Changing an antibody against a Streptomyces UBP-type domain protein

The target is a UBP-type domain-containing protein from Streptomyces, possibly just one domain of it: MTSPHGIDPAVPPSGTGCVECDAGGGWWFHLRRCAQCGHIGCCDDSPGKHATAHARDSGHPVIRSFEPGEAWFYDYETSEGYASGPPLAPPESHPVDQPTPGPAGRVPADWADRLG

The starting antibody Fv, with its heavy and light chains each numbered sequentially: VH: DVQLQESGPSLVKPSQTLSLTCSVTGDSITDNSWSWIRKFPGNRLEYMGYVSPSGMIFYNPSLKSRISITRDTSKNQYYLDLNSVTTEDTATYYCANGHGKYWGQGTLVTVSA VL: DIVLTQSPATLSVTPGNSVSLSCRASQSVRQFLHWYQQKSHESPRLLIKYASYRVSGIPSRFRGRGRGTRFRLSINSVETEDFGMYFCQQVLTPNQTFGGGTKLEIK

In silico complex, binder last:
């Protein structure tokens, strides 16, 4: 069933895009996966910062990167990152051909200037 | 305009803790990511870590046992502590925003007996 | 760690000529690579972000290209102010890394 604190390996991700951005018409830079409930939210560099908001609102402390080729986890409770962790239910990432930033059609043309 | 300024000692003895402050003006510390980078003699740059707008912290794994990055939102500052320094930690230390657009002037820290 | 290898280590050029600097990553970083210039006694200056996006205020003679593991920074018609060090940086992973640099110097 559950393994380490805040991680439920059997729960699949909610989808391939940020839940709140898709509902509200926003856009994201990188995606993060809640390791406990599978919520997909946008990273702290994104306008909405929905992964952090989800961790705060749900009390679910652990995220995994949802970016292709990344396996790191972060624990908001301990402020510790981990290079790897237990495998989570597939898919491990959004599709490799999905645009970053995303989604197609909502990303402003000047997104690179907006990141900083 | 965003400006960053490093401050702290220029000389630290081996085994001590190196402590630096980055003062930020023109932006709130909670509105950006903030990082520490150092440049060794010989022009090698090393990314040390960052703190995100929400307070998420990442450290370079080679430094993880010795490094601490913190911030004080009321002073609009963030900090570097590097424990147990050796002469190999001699470098110019920079603070920068996480996207690399704004950098401090850099401060040379020499670790010497 | 993702290792970035820059070549050549030193590039000597006469002002007015064009050059191309190479950065190779040990694994794909997609488009998540930045280029910096650092002149003596100055802080790094961001030139290109995300492989090809020139930062506002950077002269158009600087151009970035590449994706995956192979990246280039081109400087058309090098000016005397362009001499200095150039670094690439991968920003795909939180454990960000820099290349070893290319020194651009006057011939």
């Amino acid at each position: 069933m559950t393994s380490p604190h805040g991680i439920d390996p059997a729960v699949p991700p909610s989808g391939t895009g940020c839940v709140e951005c898709d509902a509200g018409g926003g856009w994201w830079f990188h995606l993060r996966r809640c390791a406990q409930c599978g919520h997909i939210g946008c990273c702290d560099d994104s306008p909405g910062k929905h992964a952090t908001a989800h961790a705060r609102d749900s009390g679910h402390p652990v995220i995994r990167s949802f970016e292709p080729g990344e396996a790191w986890f972060y624990d908001y409770e301990t402020s510790e990152g981990y290079a790897s962790g237990p495998p989570l239910a597939p898919p491990e990432s959004h599709p490799v051909d999905q645009p970053t930033p995303g989604p197609a059609g909502r990303v402003p043309a000047d997104w690179a200037d907006r990141l900083g | 305009d965003v400006q960053l300024q490093e401050s702290g000692p220029s000389l630290v003895k081996p085994s001590q803790t190196l402590s630096l402050t980055c003062s930020v003006t023109g932006d709130s510390i909670t509105d950006n990511s903030w990082s520490w980078i150092r440049k060794f003699p010989g022009n090698r740059l090393e990314y040390m870590g960052y703190v995100s707008p929400s307070g998420m912290i990442f450290y370079n794994p080679s430094l993880k046992s010795r490094i601490s990055i913190t911030r004080d939102t009321s002073k609009n500052q963030y900090y570097l502590d590097l424990n147990s320094v050796t002469t190999e930690d001699t470098a110019t230390y920079y603070c920068a925003n996480g996207h690399g657009k704004y950098w401090g002037q850099g401060t040379l820290v020499t670790v010497s007996a | 760690d993702i290792v970035l290898t820059q070549s050549p280590a030193t590039l000597s050029v006469t002002p007015g000529n064009s050059v191309s600097l190479s950065c190779r990553a040990s694994q794909s970083v997609r488009q998540f690579l930045h280029w910096y210039q650092q002149k003596s006694h100055e802080s790094p200056r961001l030139l290109i972000k995300y492989a090809s996006y020139r930062v506002s205020g950077i002269p158009s003679r600087f151009r970035g290209r590449g994706r995956g593991t192979r990246f280039r920074l081109s400087i058309n018609s090098v000016e005397t102010e362009d001499f200095g060090m150039y670094f690439c940086q991968q920003v795909l992973t939180p454990n960000q890394t820099f290349g070893g640099g290319t020194k651009l110097e006057i011939k």

All structures and effects here are computed rather than measured, with each effect resting on how a predictive model rates the interface.

What happens when light Q31M and light L92N are made together? Light Q31, in CDR-L1, hydrogen bonds to the backbone of target T100, while light L92, in CDR-L3, only grazes target H30 and E70.

Predicted binding is stronger, and both changes are kept. Light M31 gives up the hydrogen bond and lies against target W111, and light N92 stays as peripheral as the leucine was. Light T93 gains contact with target E70, while heavy M56 loses target Y76. Methionine's flexible, nonpolar chain suits a tryptophan ring and may explain the gain, though the two changes cannot be separated.

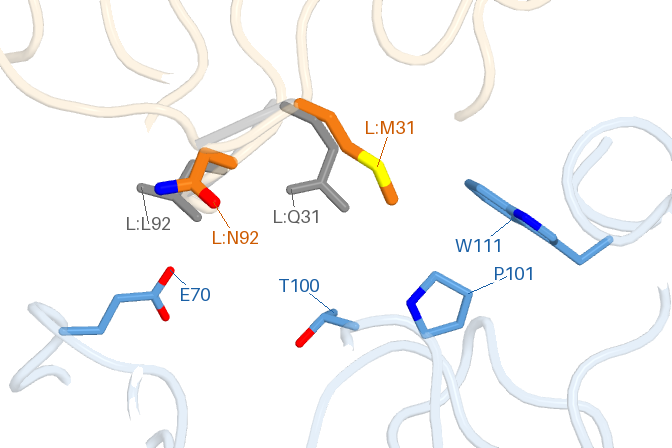
Light Q31M and L92N with target E70, T100, P101 and W111; old side chains are gray, new ones orange and target residues blue. The close-ups each come from a single predicted structure, whose polar contacts are dashed; the text follows the consensus of the predictions, so the two can differ.

How does the design respond to heavy S54A with light F32L? Heavy S54, in CDR-H2, hydrogen bonds to target D44 and touches target T52. Light F32, in CDR-L1, rests against target F29 and T100.

Predicted affinity decreases sharply, and the model cannot place the antibody reliably enough to read new contacts. Alanine has no hydroxyl to offer the aspartate, and leucine lacks the flat ring that met target F29. Either loss could be responsible.

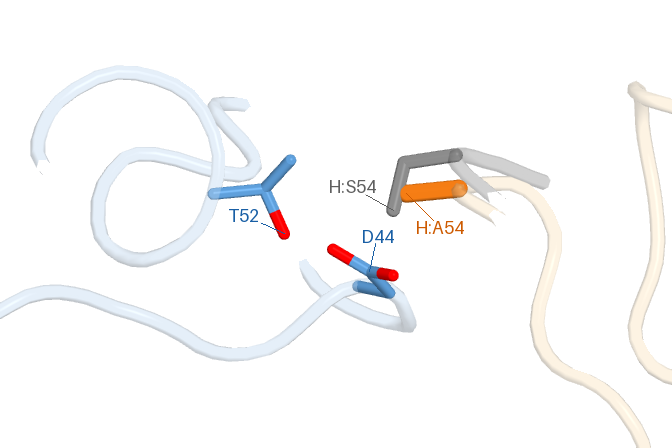
Heavy S54A with target D44 and T52.

What about heavy S52T and heavy I57L, both in CDR-H2? Heavy S52 sits against target D44 and hydrogen bonds to it, and heavy I57 makes a backbone hydrogen bond to target Y74, on a strand.

This variant is predicted to bind better and becomes the best design so far. Both hydrogen bonds survive. Nearby, heavy M56 trades target W72 for Y76, and heavy F58 gains contact with that tryptophan. Threonine keeps the hydroxyl while adding a methyl group, and leucine moves the branch point away from the backbone, so one or both may help the loop settle against the target.

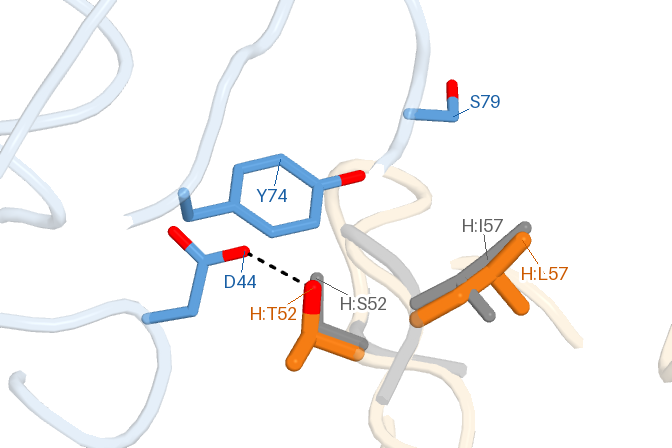
Heavy S52T and I57L with target D44, Y74 and S79.

What does heavy N97S do? The asparagine, in CDR-H3, makes only glancing contact with G116, the last residue of the target sequence.

Predicted binding is essentially unchanged, so the asparagine stays. Heavy S97 hydrogen bonds to the backbone of target G116, heavy K101 also engages that glycine, and heavy P53 meets target D44. Chain ends are often mobile and exposed to water, which may be why extra bonds there are worth so little.

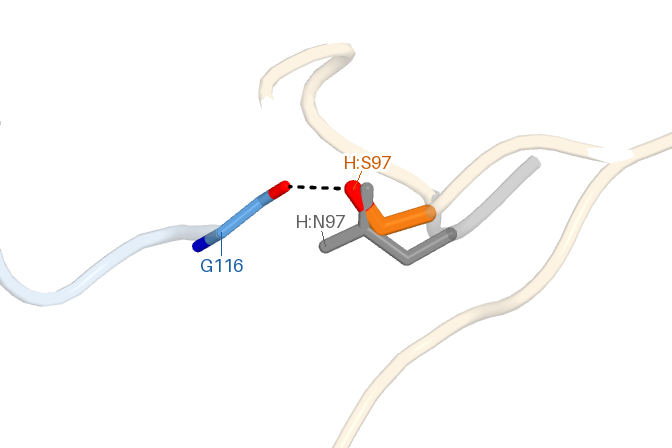
Heavy N97S with target G116.

How do heavy T52V and heavy H99P fare together? Heavy T52 hydrogen bonds to target D44. Heavy H99, in CDR-H3, lies against target D45, L115 and G116 and hydrogen bonds to the backbone of L115.

The pair is predicted to diminish binding severely, and no dependable arrangement of the complex emerges. Valine has threonine's shape without its hydroxyl, while proline removes the histidine's polar ring and constrains the backbone. Both take away hydrogen bond donors near the target's two adjacent aspartates, and either could account for the drop.

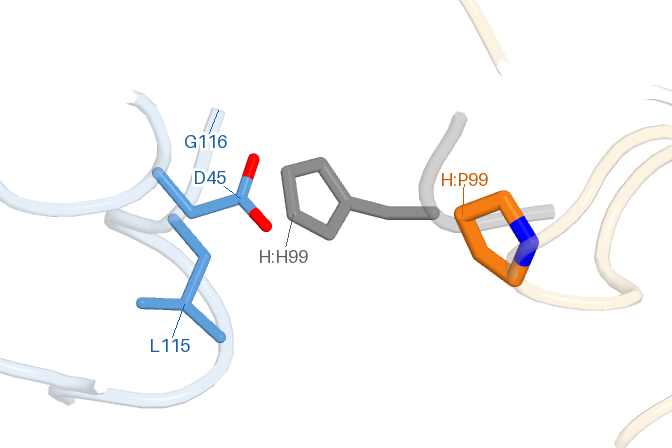
Heavy H99P with target D45, L115 and G116.

What follows from light Y53S? This CDR-L2 tyrosine hydrogen bonds to target W111 and covers both W111 and A112, in a helix.

Predicted affinity holds about level, and the change is not adopted. Light S53 just brushes target A112, and heavy L57 loses its backbone bond to target Y74, but light K49 forms a salt bridge with target D113. The new charge pair may offset the losses, or the tyrosine may contribute less than its contacts suggest.

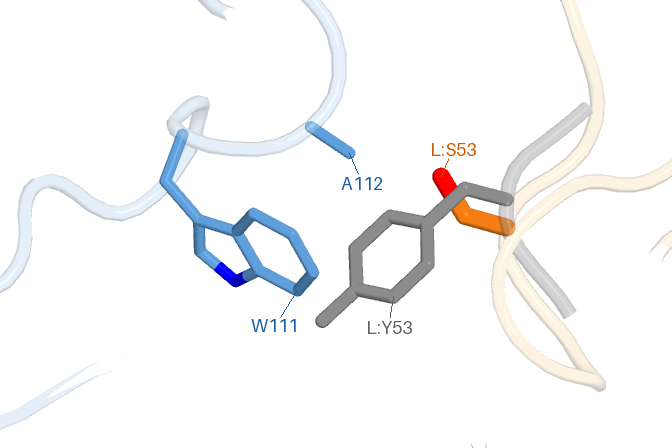
Light Y53S with target W111 and A112.

What is the effect of light P94Q? The proline, in CDR-L3, rests on target W72.

The change is expected to hurt binding. Light Q94 still touches the tryptophan, but heavy F58 loses it, heavy M56 shifts from target Y76 to W72, and light T93 leaves target E70. Proline's rigid ring fits well against aromatic faces and restrains its own loop, so a flexible, polar glutamine probably holds this patch together less well.

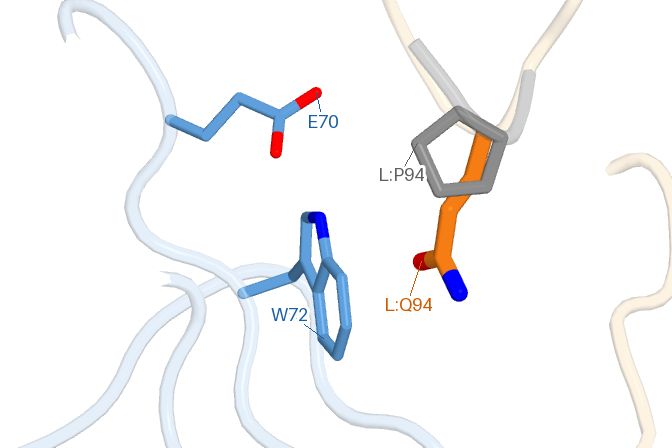
Light P94Q with target E70 and W72.

How does heavy L57M compare? The leucine's contact is its backbone hydrogen bond to target Y74.

Predicted binding is weaker. Heavy M57 loses that bond and only skims target Y74 and S79. Isoleucine and leucine both supported the bond, so a branched side chain may help position the backbone in a way that unbranched methionine does not.

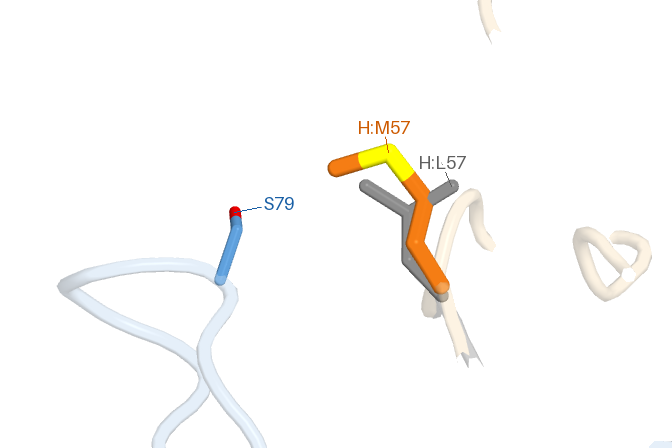
Heavy L57M with target S79.

What comes of combining light Y50G and light N92R? Light Y50, in CDR-L2, is nestled among target F29, W111, A112 and L115, whereas light N92 hardly reaches target H30 and E70.

The variant is predicted to bind far worse, and the model finds no placement it can trust. Glycine removes a whole ring from a hydrophobic cluster, which seems the likelier cause, although a long, charged arginine in CDR-L3 could also be disruptive.

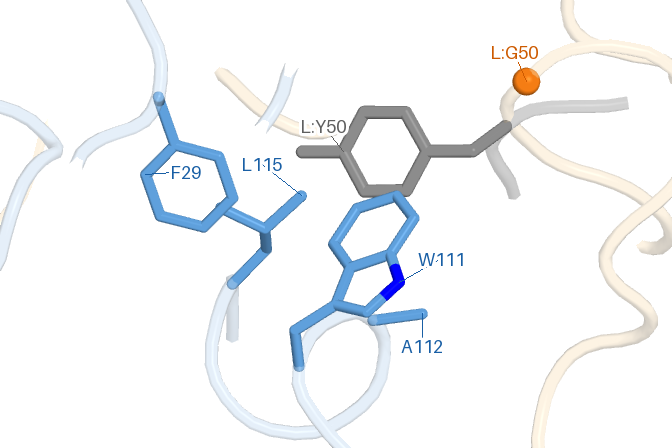
Light Y50G with target F29, W111, A112 and L115.

What if heavy M56Y is paired with light F32Y? Heavy M56, in CDR-H2, lies against target Y74 and Y76, and light F32 against target F29 and T100.

Predicted affinity decreases steeply, leaving the structure too uncertain to interpret. Tyrosine is bulkier and stiffer than methionine, and it adds a polar tip to phenylalanine. Either site could be short of room, and this variant does not say which.

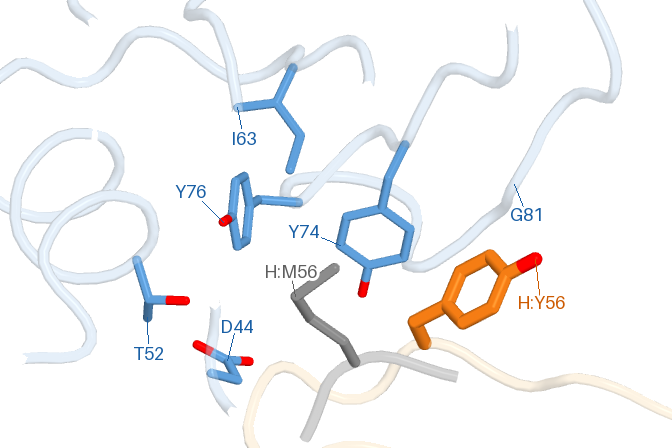
Heavy M56Y with target D44, T52, I63, Y74, Y76 and G81.

And if heavy M56Y is paired with light Y53R? The methionine contacts target Y74 and Y76, while the light-chain tyrosine contacts target A112 and hydrogen bonds to W111.

Predicted binding is much weaker, again without a settled structure. Heavy M56Y is common to two large losses and light position 53 tolerated serine, so suspicion falls on a rigid ring where methionine could bend to fit. That remains an inference, since arginine may do harm where serine did not.

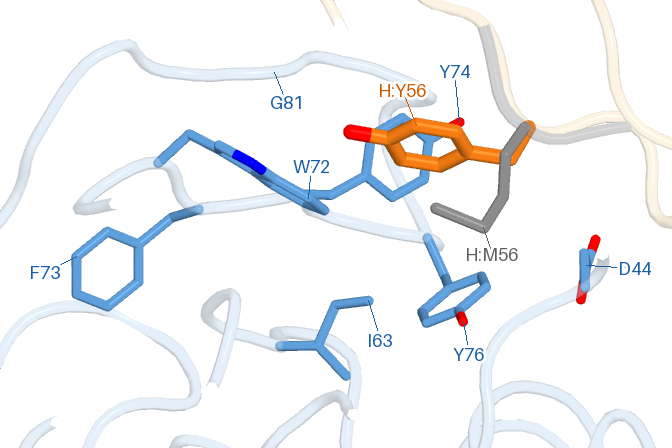
Heavy M56Y, with the variant laid onto the earlier design's pose, beside target D44, I63, W72, F73, Y74, Y76 and G81.

What does heavy S54H do on its own? In the best design so far, the serine hydrogen bonds to target D44 through both backbone and side chain, and also to the nearby target T52.

It is expected to hurt binding badly. Heavy H54 leans on target K49 and T52, and all of the serine's hydrogen bonds are gone. The site appears to need a side chain both small and polar, which would also fit the loss in the variant carrying alanine here.

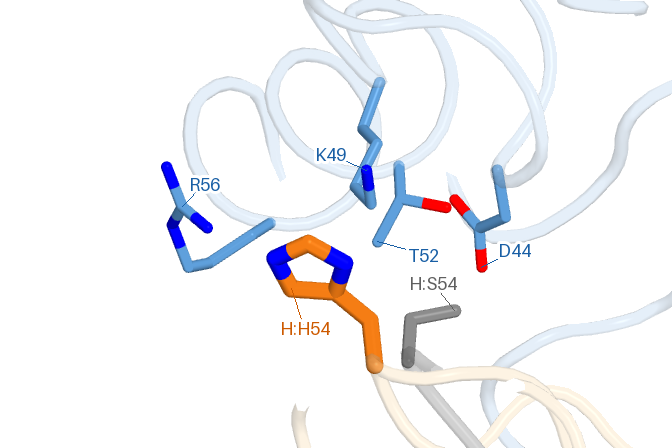
Heavy S54H with target D44, K49, T52 and R56.

How does light F32Y behave alone? The phenylalanine sits against target F29 and T100.

This single change is predicted to diminish binding greatly. Light Y32 keeps both contacts and adds hydrogen bonds to the side chain and backbone of target T100, while heavy M56 picks up target I63. These contacts do not explain the loss, though burying a hydroxyl may cost more than its bonds return. The change could by itself account for the earlier result with heavy M56Y, which weakens the case against that tyrosine.

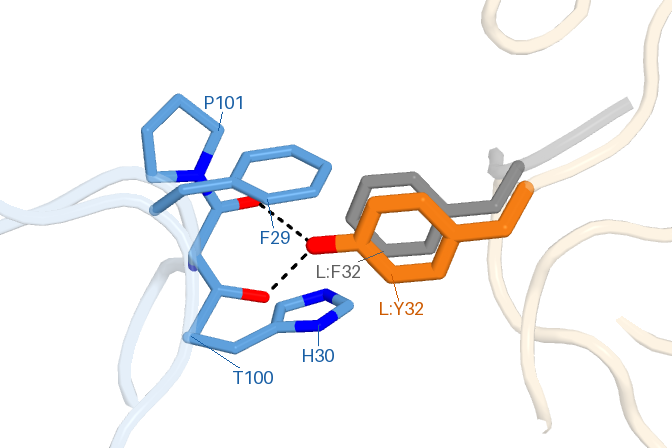
Light F32Y with target F29, H30, T100 and P101.

What happens with light N95F? This CDR-L3 asparagine has no consistent contact with the target.

The change is predicted to boost binding, and it is carried forward. Light F95 settles against target W72, joining light P94 and heavy F58. A large nonpolar ring probably buries more of the tryptophan, and it does so without giving up an existing target contact.

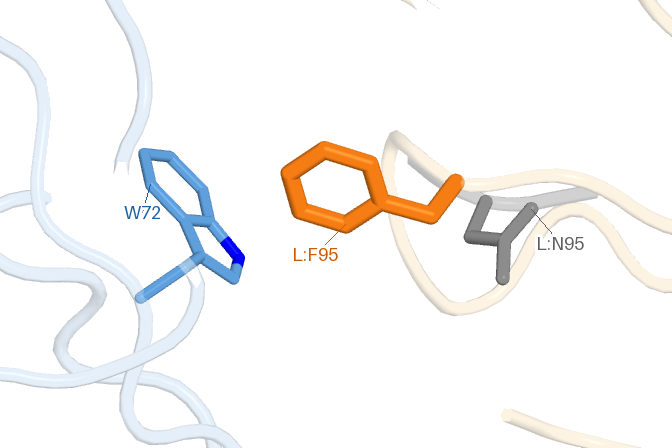
Light N95F with target W72.

What is the result of light R30Y with light P94G? Light R30, in CDR-L1, forms a salt bridge with target E67, and light P94 lies on target W72.

The variant is predicted to bind much worse. Light Y30 only grazes target P68 and V96, and light G94 has no lasting contact. Heavy S54 also loses its bond to target T52, and heavy F58 leaves target Y74. Removing a charge pair and loosening CDR-L3 may both contribute, the latter in keeping with the loss seen for glutamine at light position 94.

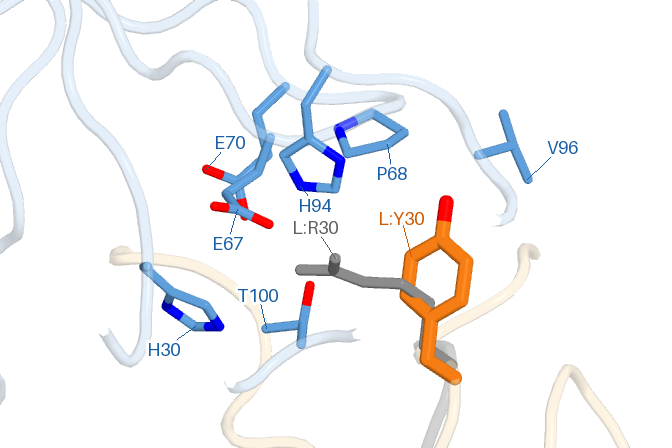
Light R30Y with target H30, E67, P68, E70, H94, V96 and T100.

How do heavy T52S and light T93D turn out? Heavy T52 touches and hydrogen bonds to target D44, and light T93, in CDR-L3, rests against target E70.

Predicted affinity decreases. Heavy S52 keeps the same contacts, but light D93 makes only faint contact with target E70 and W72. Repulsion between aspartate and glutamate is a plausible cause, though the loss of heavy T52's methyl group may matter too.

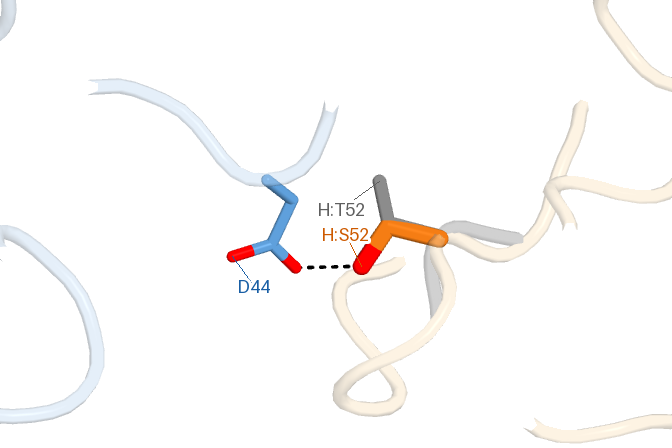
Heavy T52S with target D44.

The best design overall carries heavy S52T and I57L with light Q31M, L92N and N95F. It is predicted to bind far better than the starting antibody, and its interface is modelled with confidence.

Its sequence is: VH: DVQLQESGPSLVKPSQTLSLTCSVTGDSITDNSWSWIRKFPGNRLEYMGYVTPSGMLFYNPSLKSRISITRDTSKNQYYLDLNSVTTEDTATYYCANGHGKYWGQGTLVTVSA VL: DIVLTQSPATLSVTPGNSVSLSCRASQSVRMFLHWYQQKSHESPRLLIKYASYRVSGIPSRFRGRGRGTRFRLSINSVETEDFGMYFCQQVNTPFQTFGGGTKLEIK

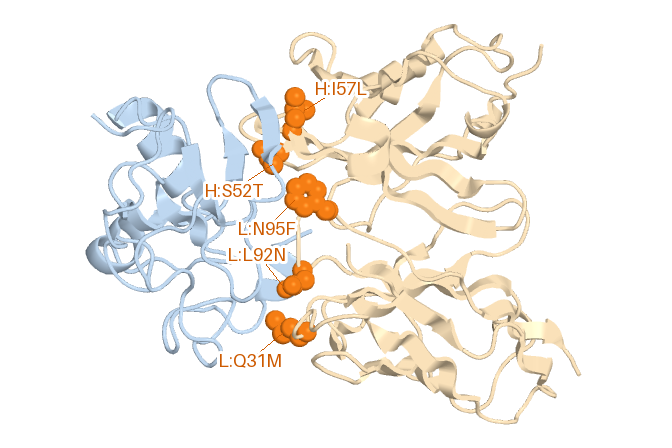
The whole final complex, with the target pale blue, the antibody pale orange and side chains that differ from the start as orange spheres.

For this target, the predictions favor small hydroxyl side chains around target D44, namely heavy T52 and S54, with heavy H99 beside target D45 and L115. They favor nonpolar cover for target W72, Y74 and Y76 from light P94 and F95 and heavy F58 and M56, with a branched heavy L57 keeping the backbone bond to Y74. Around target F29 and W111, the preferred set is light F32, Y50 and M31, while light R30 supplies a positive charge for target E67. Several of these preferences rest on paired changes and are less certain, and light Y53 can give way to serine at little predicted cost.

The clearest things to avoid are histidine at heavy position 54, tyrosine at light position 32, glutamine in place of light P94 and methionine at heavy position 57. A ring at heavy position 56 and an acid beside target E70 are also suspect. Extra hydrogen bonds to target T100 or G116 bring no predicted benefit in these variants, whereas added aromatic contact with target W72 does.